# Substitutions at a nanobody interface with Plasmodium berghei P47

The binder covers a surface of strands, loops and short helical segments on the 6-Cys domain of P47, a female gametocyte surface protein of Plasmodium berghei. It is a 118-residue nanobody that meets this surface with both its framework and its CDR loops.

Target sequence: NIDGCDFTVPKGKGLYKNGFALSEINNDEEICTVHIGRGQNSNAAGLKCPYNLTPAHCFKHVLYEKKYKNGNNVFQTFLLDDVLRTVDIEYYYNAKLSAHIVGIPTIPEKSETVRCVCEHDGKKGIMELKISSSKN

Starting binder: EVQLVESGGGLVQPGGSLTLSCAASGSISSFDFVAWYRQAPGKKRELVAGIYSDGSKNYMDSVKGRFTISRDNAKNSVYLQMNSLRAEDTAVYYCAAFTYGGKIKDYWGQGTLVTVSS

The two are predicted to dock like this:
């Protein structure tokens, strides 16, 4: 399996290496963390969510923490291109599988963390994508 | 191939109103998502409001209740009605359109400046 989060089946049984069935989580939400970039196994990641996805077309749009000087940071929707400050990011969507794929051929100069949220029946799976800028 | 042209920007006092328009050279109904973004100096471009092909709408929290996105398929145009404008709404506003079949494609206008100042 490639790196990513599949929110429809137990971990290791889905389209991607990580994830969990939303029906099986005990809390209202749970985080699926994926690391890509320099020093990682790949610079691509996937997300499967046939439910309510926020933003609806992750990874082209992502939730990213907007920092305010008063310390009241909030997540807002941004283009991943703008978060990573690059234009060579590739985005794919397979509607039949409800699967999203991002490829980042050029590793950004700064590490960044972005989110997409998959929600069904009051349960949230939070994909947290950490994109590493290695020093080497 | 697809061109988007914004208009309607300008200088307006706080509390005022402004309507932005985005005209498309092709059929606007062929896009999966059409939206307004804004970018203030030194800031990242952020999604303000969008409208999907099924008519559903998305707004950033700080503009809900003040801004309304709408679409006129006959005129191949998308509009952003901005009411109760605040200084923090000052930005260059961009119209964008997206197709999501397979590789995602995006098309952008050149932007229109909105300045909210007394």
């Amino acid at each position: 399996n490639i790196d990513g989060c599949d929110f429809t089946v137990p971990k290791g049984k889905g389209l991607y290496k990580n994830g969990f069935a939303l029906s099986e989580i005990n809390n209202d939400e749970e985080i699926c963390t994926v690391h890509i970039g320099r020093g990682q196994n790949s610079n691509a990641a996937g997300l499967k969510c046939p439910y309510n996805l926020t933003p609806a077309h992750c990874f082209k749009h992502v939730l990213y923490e907007k920092k305010y000087k008063n310390g009241n940071n909030v997540f807002q929707t941004f283009l991943l291109d703008d978060v990573l400050r690059t234009v060579d990011i590739e985005y794919y969507y397979n509607a039949k599988l409800s699967a999203h794929i991002v490829g980042i051929p050029t590793i950004p100069e700064k590490s960044e963390t972005v989110r997409c949220v998959c929600e069904h029946d009051g349960k949230k799976g939070i994909m947290e994508l950490k994109i590493s800028s290695s020093k080497n | 191939e697809v061109q988007l042209v914004e208009s309607g920007g300008g200088l307006v006092q706080p509390g005022g109103s402004l309507t932005l328009s985005c005209a498309a050279s092709g059929s606007i109904s062929s896009f999966d998502f059409v939206a307004w973004y804004r970018q203030a100096p030194g800031k990242k471009r952020e999604l303000v409001a969008g409208i999907y092909s099924d008519g559903s709408k998305n707004y950033m929290d700080s503009v809900k209740g003040r801004f309304t996105i709408s679409r006129d398929n006959a005129k191949n145009s998308v509009y952003l009605q901005m009411n109760s404008l605040r200084a923090e709404d000052t930005a260059v506003y961009y119209c964008a359109a997206f197709t999501y079949g397979g590789k995602i494609k995006d098309y952008w206008g050149q932007g229109t400046l909105v300045t909210v100042s007394s």

All structures and binding effects here are computed estimates that await experimental confirmation. Numbering is sequential along each chain and follows no antibody scheme. Residues belong to the binder unless labelled as the target's. Each variant is built on and compared with the working design, the best so far, and only improvements are carried forward.

## The CDR2 and CDR3 contacts

Y52E is predicted to be a probable improvement against the target. In CDR2, Tyr52 rests against target Ala56, whereas glutamate forms a hydrogen bond with the neighbouring target His57. Phe33 and Tyr100 also gain contacts with this loop histidine, suggesting that a polar partner helps the binder settle around it. Y52E enters the working design.

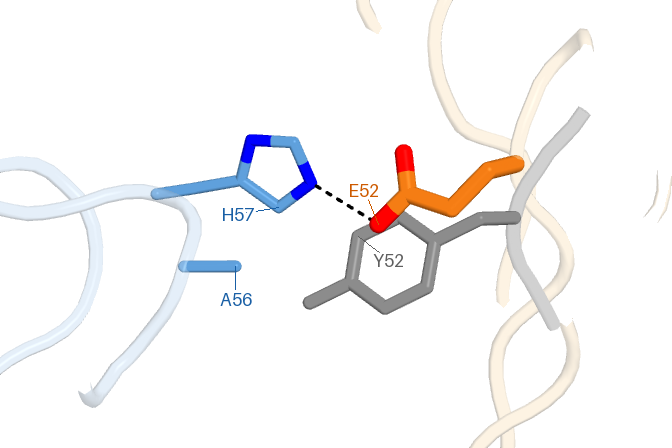
Y52E beside target Ala56 and His57, with the old side chain gray, the new one orange and target residues blue. Here and below, any dashes link polar atoms that lie close in one sampled model; some don't hold up in repeat predictions, and the text doesn't count them.

Per the model, I104V/D106A probably impairs recognition of the target. In CDR3, Val104 keeps the backbone hydrogen bond to target Tyr91 and adds contact with target Tyr92. Alanine, however, gives up the salt bridge between Asp106 and target Lys60, the likelier source of the loss.

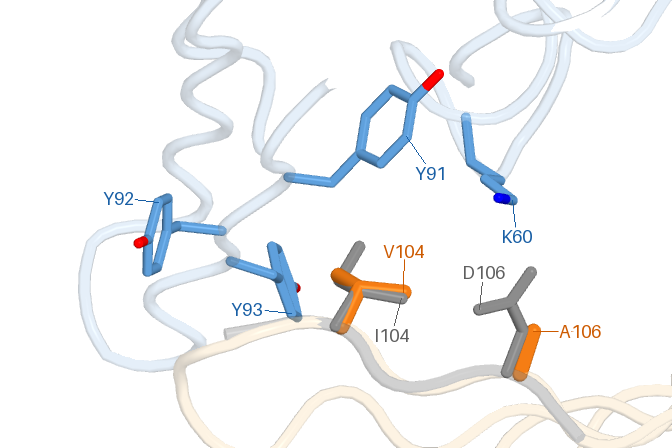
I104V/D106A with target Lys60, Tyr91, Tyr92 and Tyr93.

## Around target His57 and the tyrosine strand

For F33H/Y100A, the model expects binding to fall. His33 in CDR1 stays against target His57 and adds a hydrogen bond. Ala100 loses the tyrosine's hydrogen bond to that histidine and its packing against target His57 and Tyr93, which may outweigh the new bond.

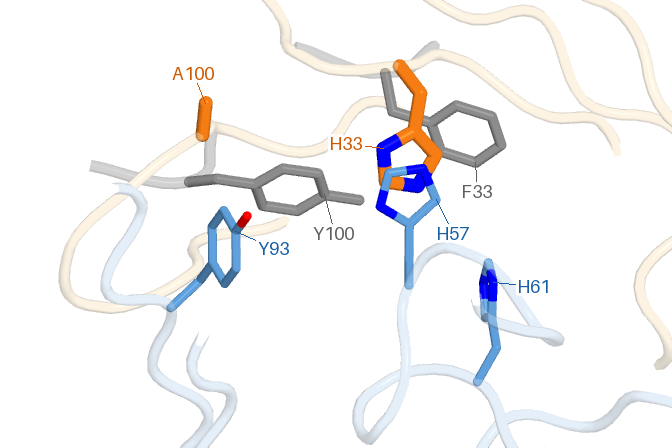
F33H/Y100A with target His57, His61 and Tyr93.

In summary, Y100W/K103M is a neutral change in predicted binding. Tryptophan reproduces the tyrosine's contacts with target His57 and Tyr93, so another large ring seems acceptable. Met103 only grazes target Tyr91 and Tyr92, where lysine lay against the latter. Neither substitution is retained.

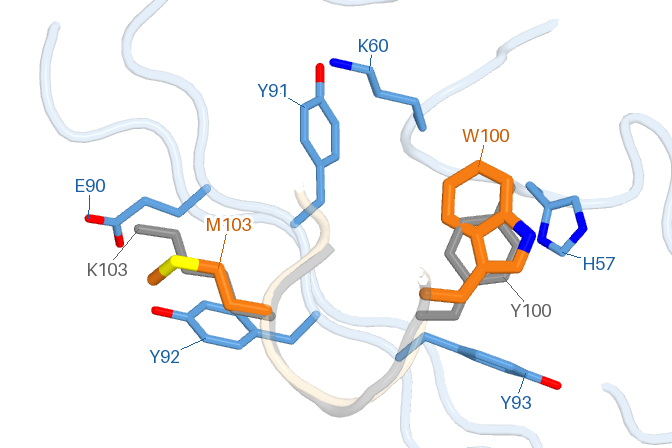
Y100W/K103M with target His57, Lys60 and Tyr91 to Tyr93.

Carrying Y100I/G102W, the binder is greatly impaired in modelled binding relative to the working design. Ile100 still touches target His57 but loses the hydrogen bond and the contact with target Tyr93. Trp102 keeps glycine's backbone bond to that tyrosine and adds packing against target Tyr92 and Tyr93. Losing either the ring or glycine's backbone freedom could be responsible.

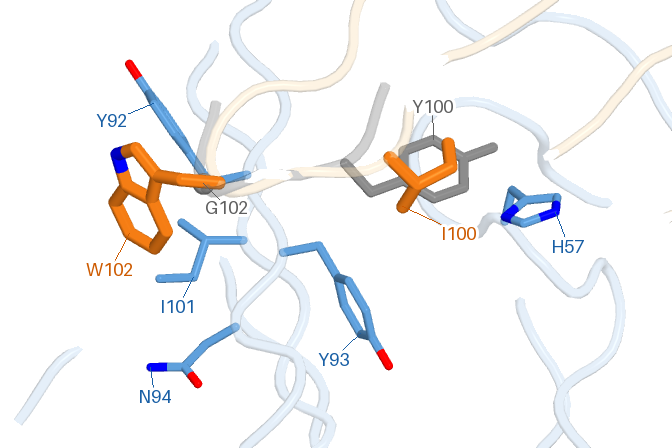
Y100I/G102W with target His57, Tyr92, Tyr93 and Asn94.

The E52L/F98T variant is expected to lose much of its affinity for the target. It removes the carboxylate that bonds to target His57 and the CDR3 ring that lies against target Lys60. The binder cannot be placed reliably, so the new contacts are unknown.

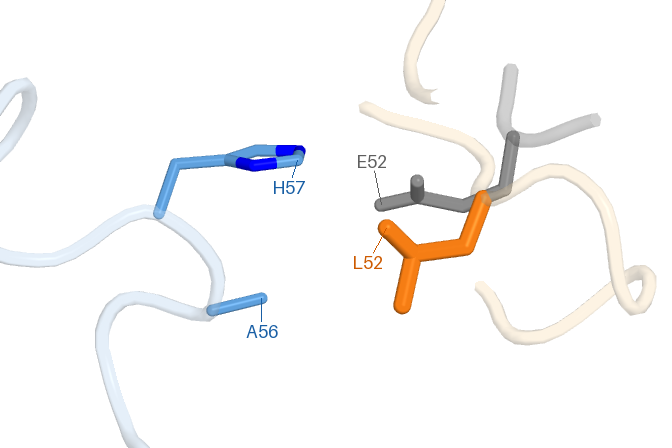
E52L with target Ala56 and His57.

E52L/Y100T is modelled as a probable impairment, and a large one. Leu52 trades the hydrogen bond to target His57 for contact with target Ala56, while Thr100 reaches only target Tyr93. The histidine thus loses two partners at once, a plausible reason for the steep decline.

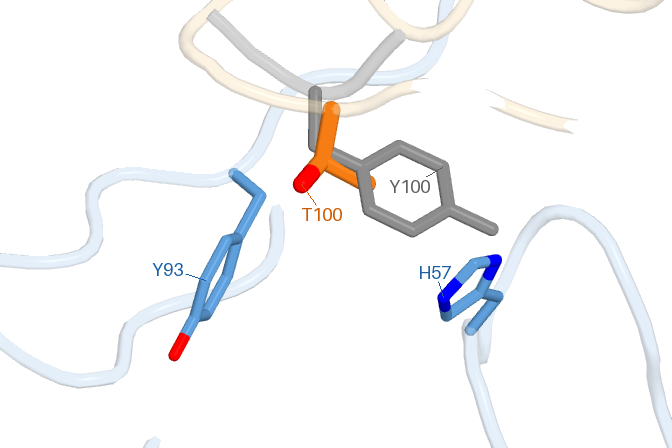
Y100T with target His57 and Tyr93.

According to the model, F33L probably impairs recognition of the target. Phenylalanine sits against target His57, but leucine only brushes target His57 and His61, and framework Arg45 loses contact with target Leu79. This isolated substitution suggests that hydrophobicity cannot replace the ring's reach and flat face.

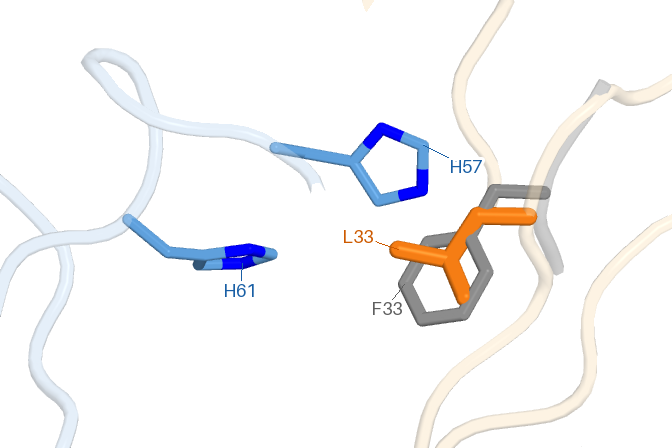
F33L with target His57 and His61.

For K57T/Y100F, binding is expected to rise. Binder position 57, in CDR2, makes no lasting target contact as lysine or threonine. Phe100 stays against target His57 but gives up the hydrogen bond and the contact with target Tyr93. The contacts do not explain the gain, and neither substitution can be credited alone. Both join the working design.

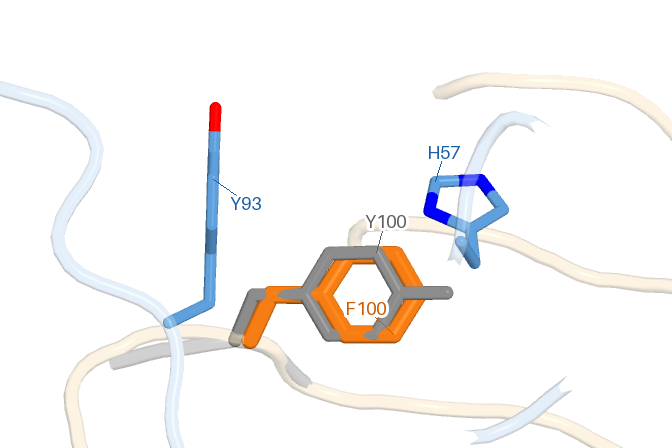
Y100F with target His57 and Tyr93.

E52S/I104T amounts to a predicted setback. Serine appears too short to keep glutamate's hydrogen bond to target His57. Thr104 preserves the backbone bond and packing with target Tyr91, although its hydroxyl may suit that aromatic neighbour less well. Arg45 also loses a backbone hydrogen bond with target Asp82.

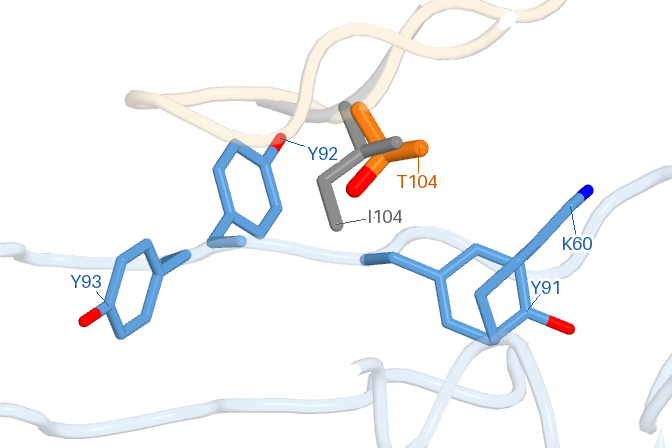
I104T with target Lys60 and Tyr91 to Tyr93.

With E52F/T99K, computed binding is severely impaired. Phe52 lies against target Ala56 and His57 but cannot replace glutamate's hydrogen bond. Position 99 in CDR3 has no stable target contact before or after, so the lost bond is the more visible explanation, though lysine could act indirectly on the loop.

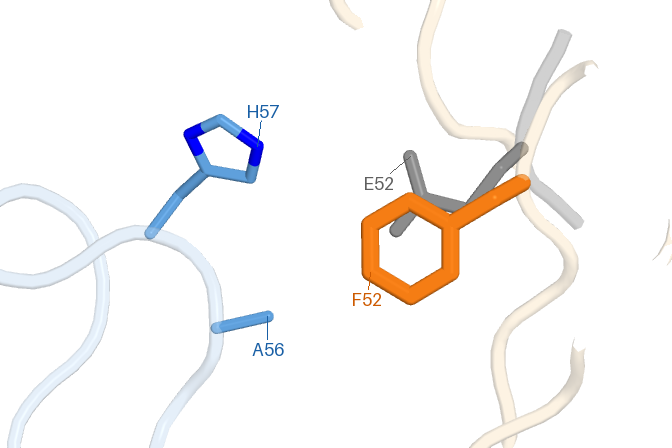
E52F with target Ala56 and His57.

## Along CDR3 and the adjacent CDR1

The G101E/I104V variant is predicted to gain affinity for the target. Gly101 scarcely reaches target Tyr93, whereas glutamate forms a hydrogen bond to the backbone of target Ala95. Val104 keeps isoleucine's backbone bond and packing with target Tyr91. The new bond plausibly drives the gain, although its effect is not isolated. Both substitutions are carried forward.

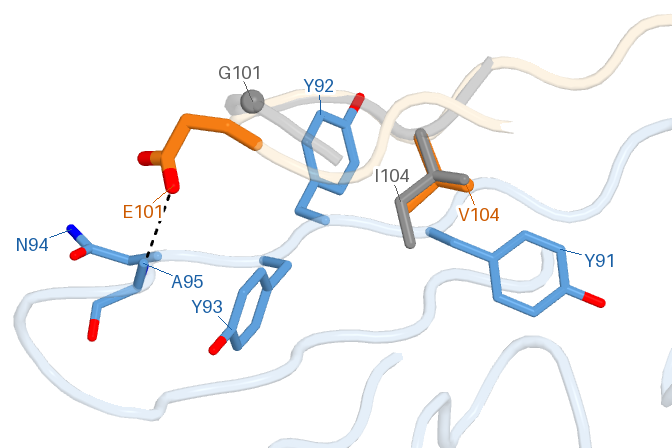
G101E/I104V with target Tyr91 to Ala95.

F33K is computed to be a probable, and severe, impairment. Lysine gives up the ring's packing against target His57 and makes only glancing contact with target His57 and His61. Framework Lys43 also ends up near the like charge of target Lys66. A flexible, charged chain appears to be a poor substitute for the ring.

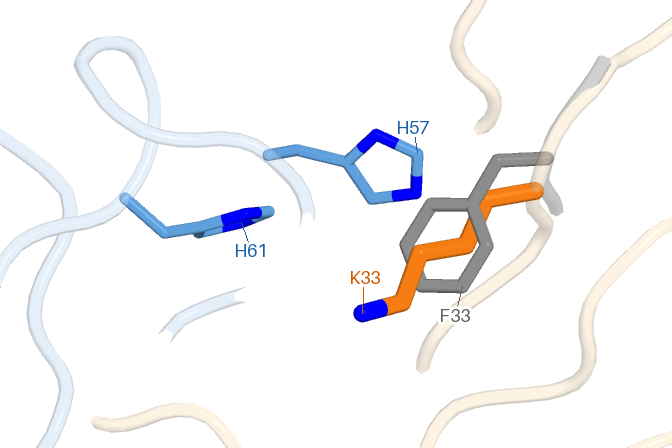
F33K with target His57 and His61.

Per the model, D106E probably leaves recognition of the target intact. The longer acid preserves the salt bridge to target Lys60, though it also approaches the negative charge of target Asp81. Charge seems to matter more here than exact length, and the working design keeps Asp106.

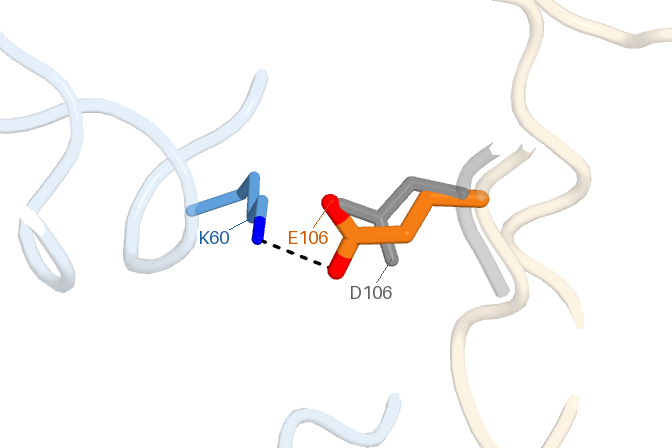
D106E with target Lys60.

For F33L/F100V, the model expects weaker binding. Leu33 does contact target His57 in this setting, but Val100 leaves it for target Tyr93. The histidine is left without either aromatic partner, which probably accounts for the decline.

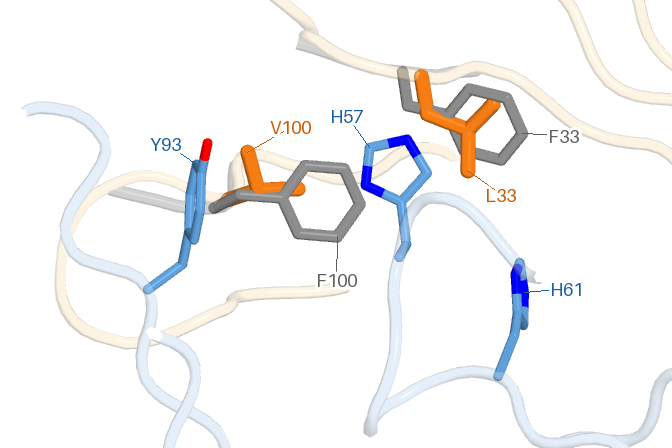
F33L/F100V with target His57, His61 and Tyr93.

Overall, F100Y/D106P is a large predicted setback. Tyr100 maintains the packing against target His57, while Pro106 loses the salt bridge and hardly meets target Lys60. Proline may also distort CDR3, and the return to tyrosine may carry its own cost.

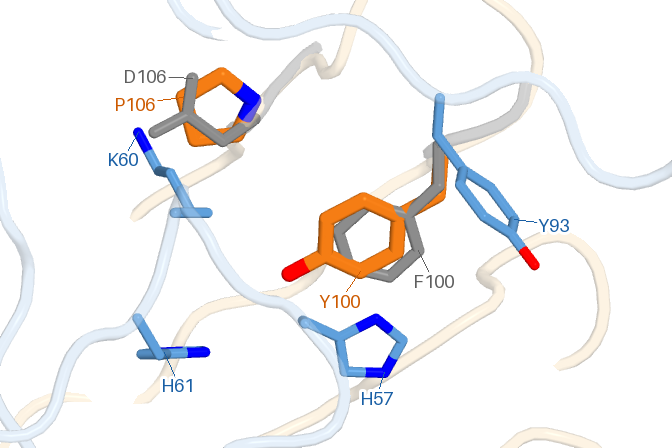
F100Y/D106P with target His57, Lys60, His61 and Tyr93.

Carrying G102N/D106S, the binder is impaired in predicted binding. Asn102 keeps the backbone bond to target Tyr93, but serine cannot form the salt bridge to target Lys60, and Glu101 loses its bond to target Ala95. Either loss could contribute.

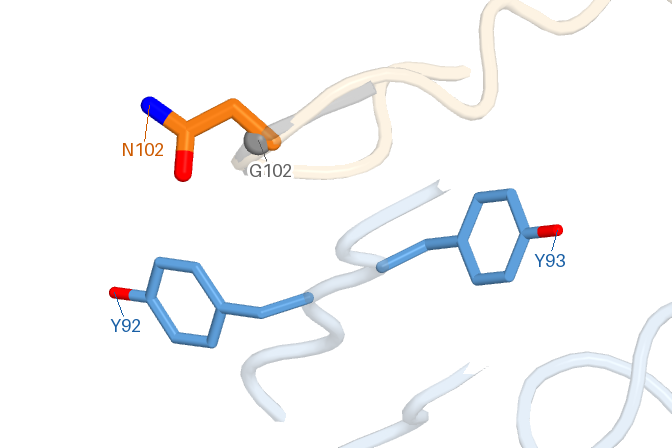
G102N with target Tyr92 and Tyr93.

## The whole interface

The best design overall carries Y52E/K57T/Y100F/G101E/I104V. It is predicted to bind far better than the starting nanobody, and its interface is modelled with confidence.

Final binder: EVQLVESGGGLVQPGGSLTLSCAASGSISSFDFVAWYRQAPGKKRELVAGIESDGSTNYMDSVKGRFTISRDNAKNSVYLQMNSLRAEDTAVYYCAAFTFEGKVKDYWGQGTLVTVSS

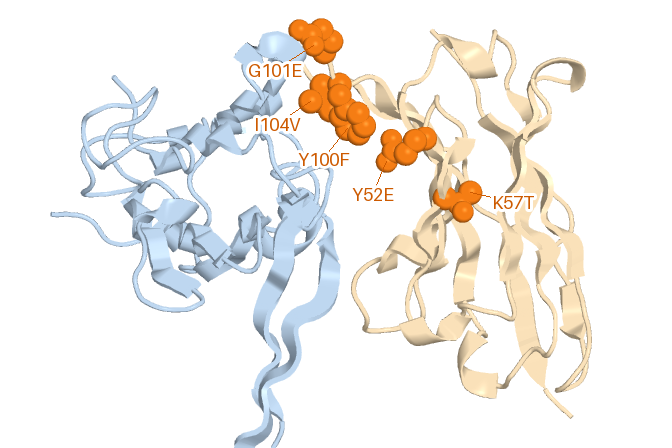
The final complex, with the target pale blue, the binder pale orange and side chains that differ from the start as orange spheres.

The predictions favor surrounding target His57 with glutamate at binder position 52, phenylalanine at 33 and an aromatic ring at 100. Target Lys60 is served by an acid at 106, either aspartate or glutamate, with Phe98 alongside. Gly102 and Val104 pair through their backbones with the target strand at Tyr93 and Tyr91, and Glu101 extends this contact to target Ala95. Framework Tyr37, Lys44, Arg45 and Trp108 cover target His61, Phe78, Leu79 and Asp82, although no variant tests them.

The predictions disfavor leucine and especially lysine at 33. On the less direct evidence of paired substitutions, they also argue against removing the acid at 52 or 106, placing a nonaromatic side chain at 100, or replacing Gly102.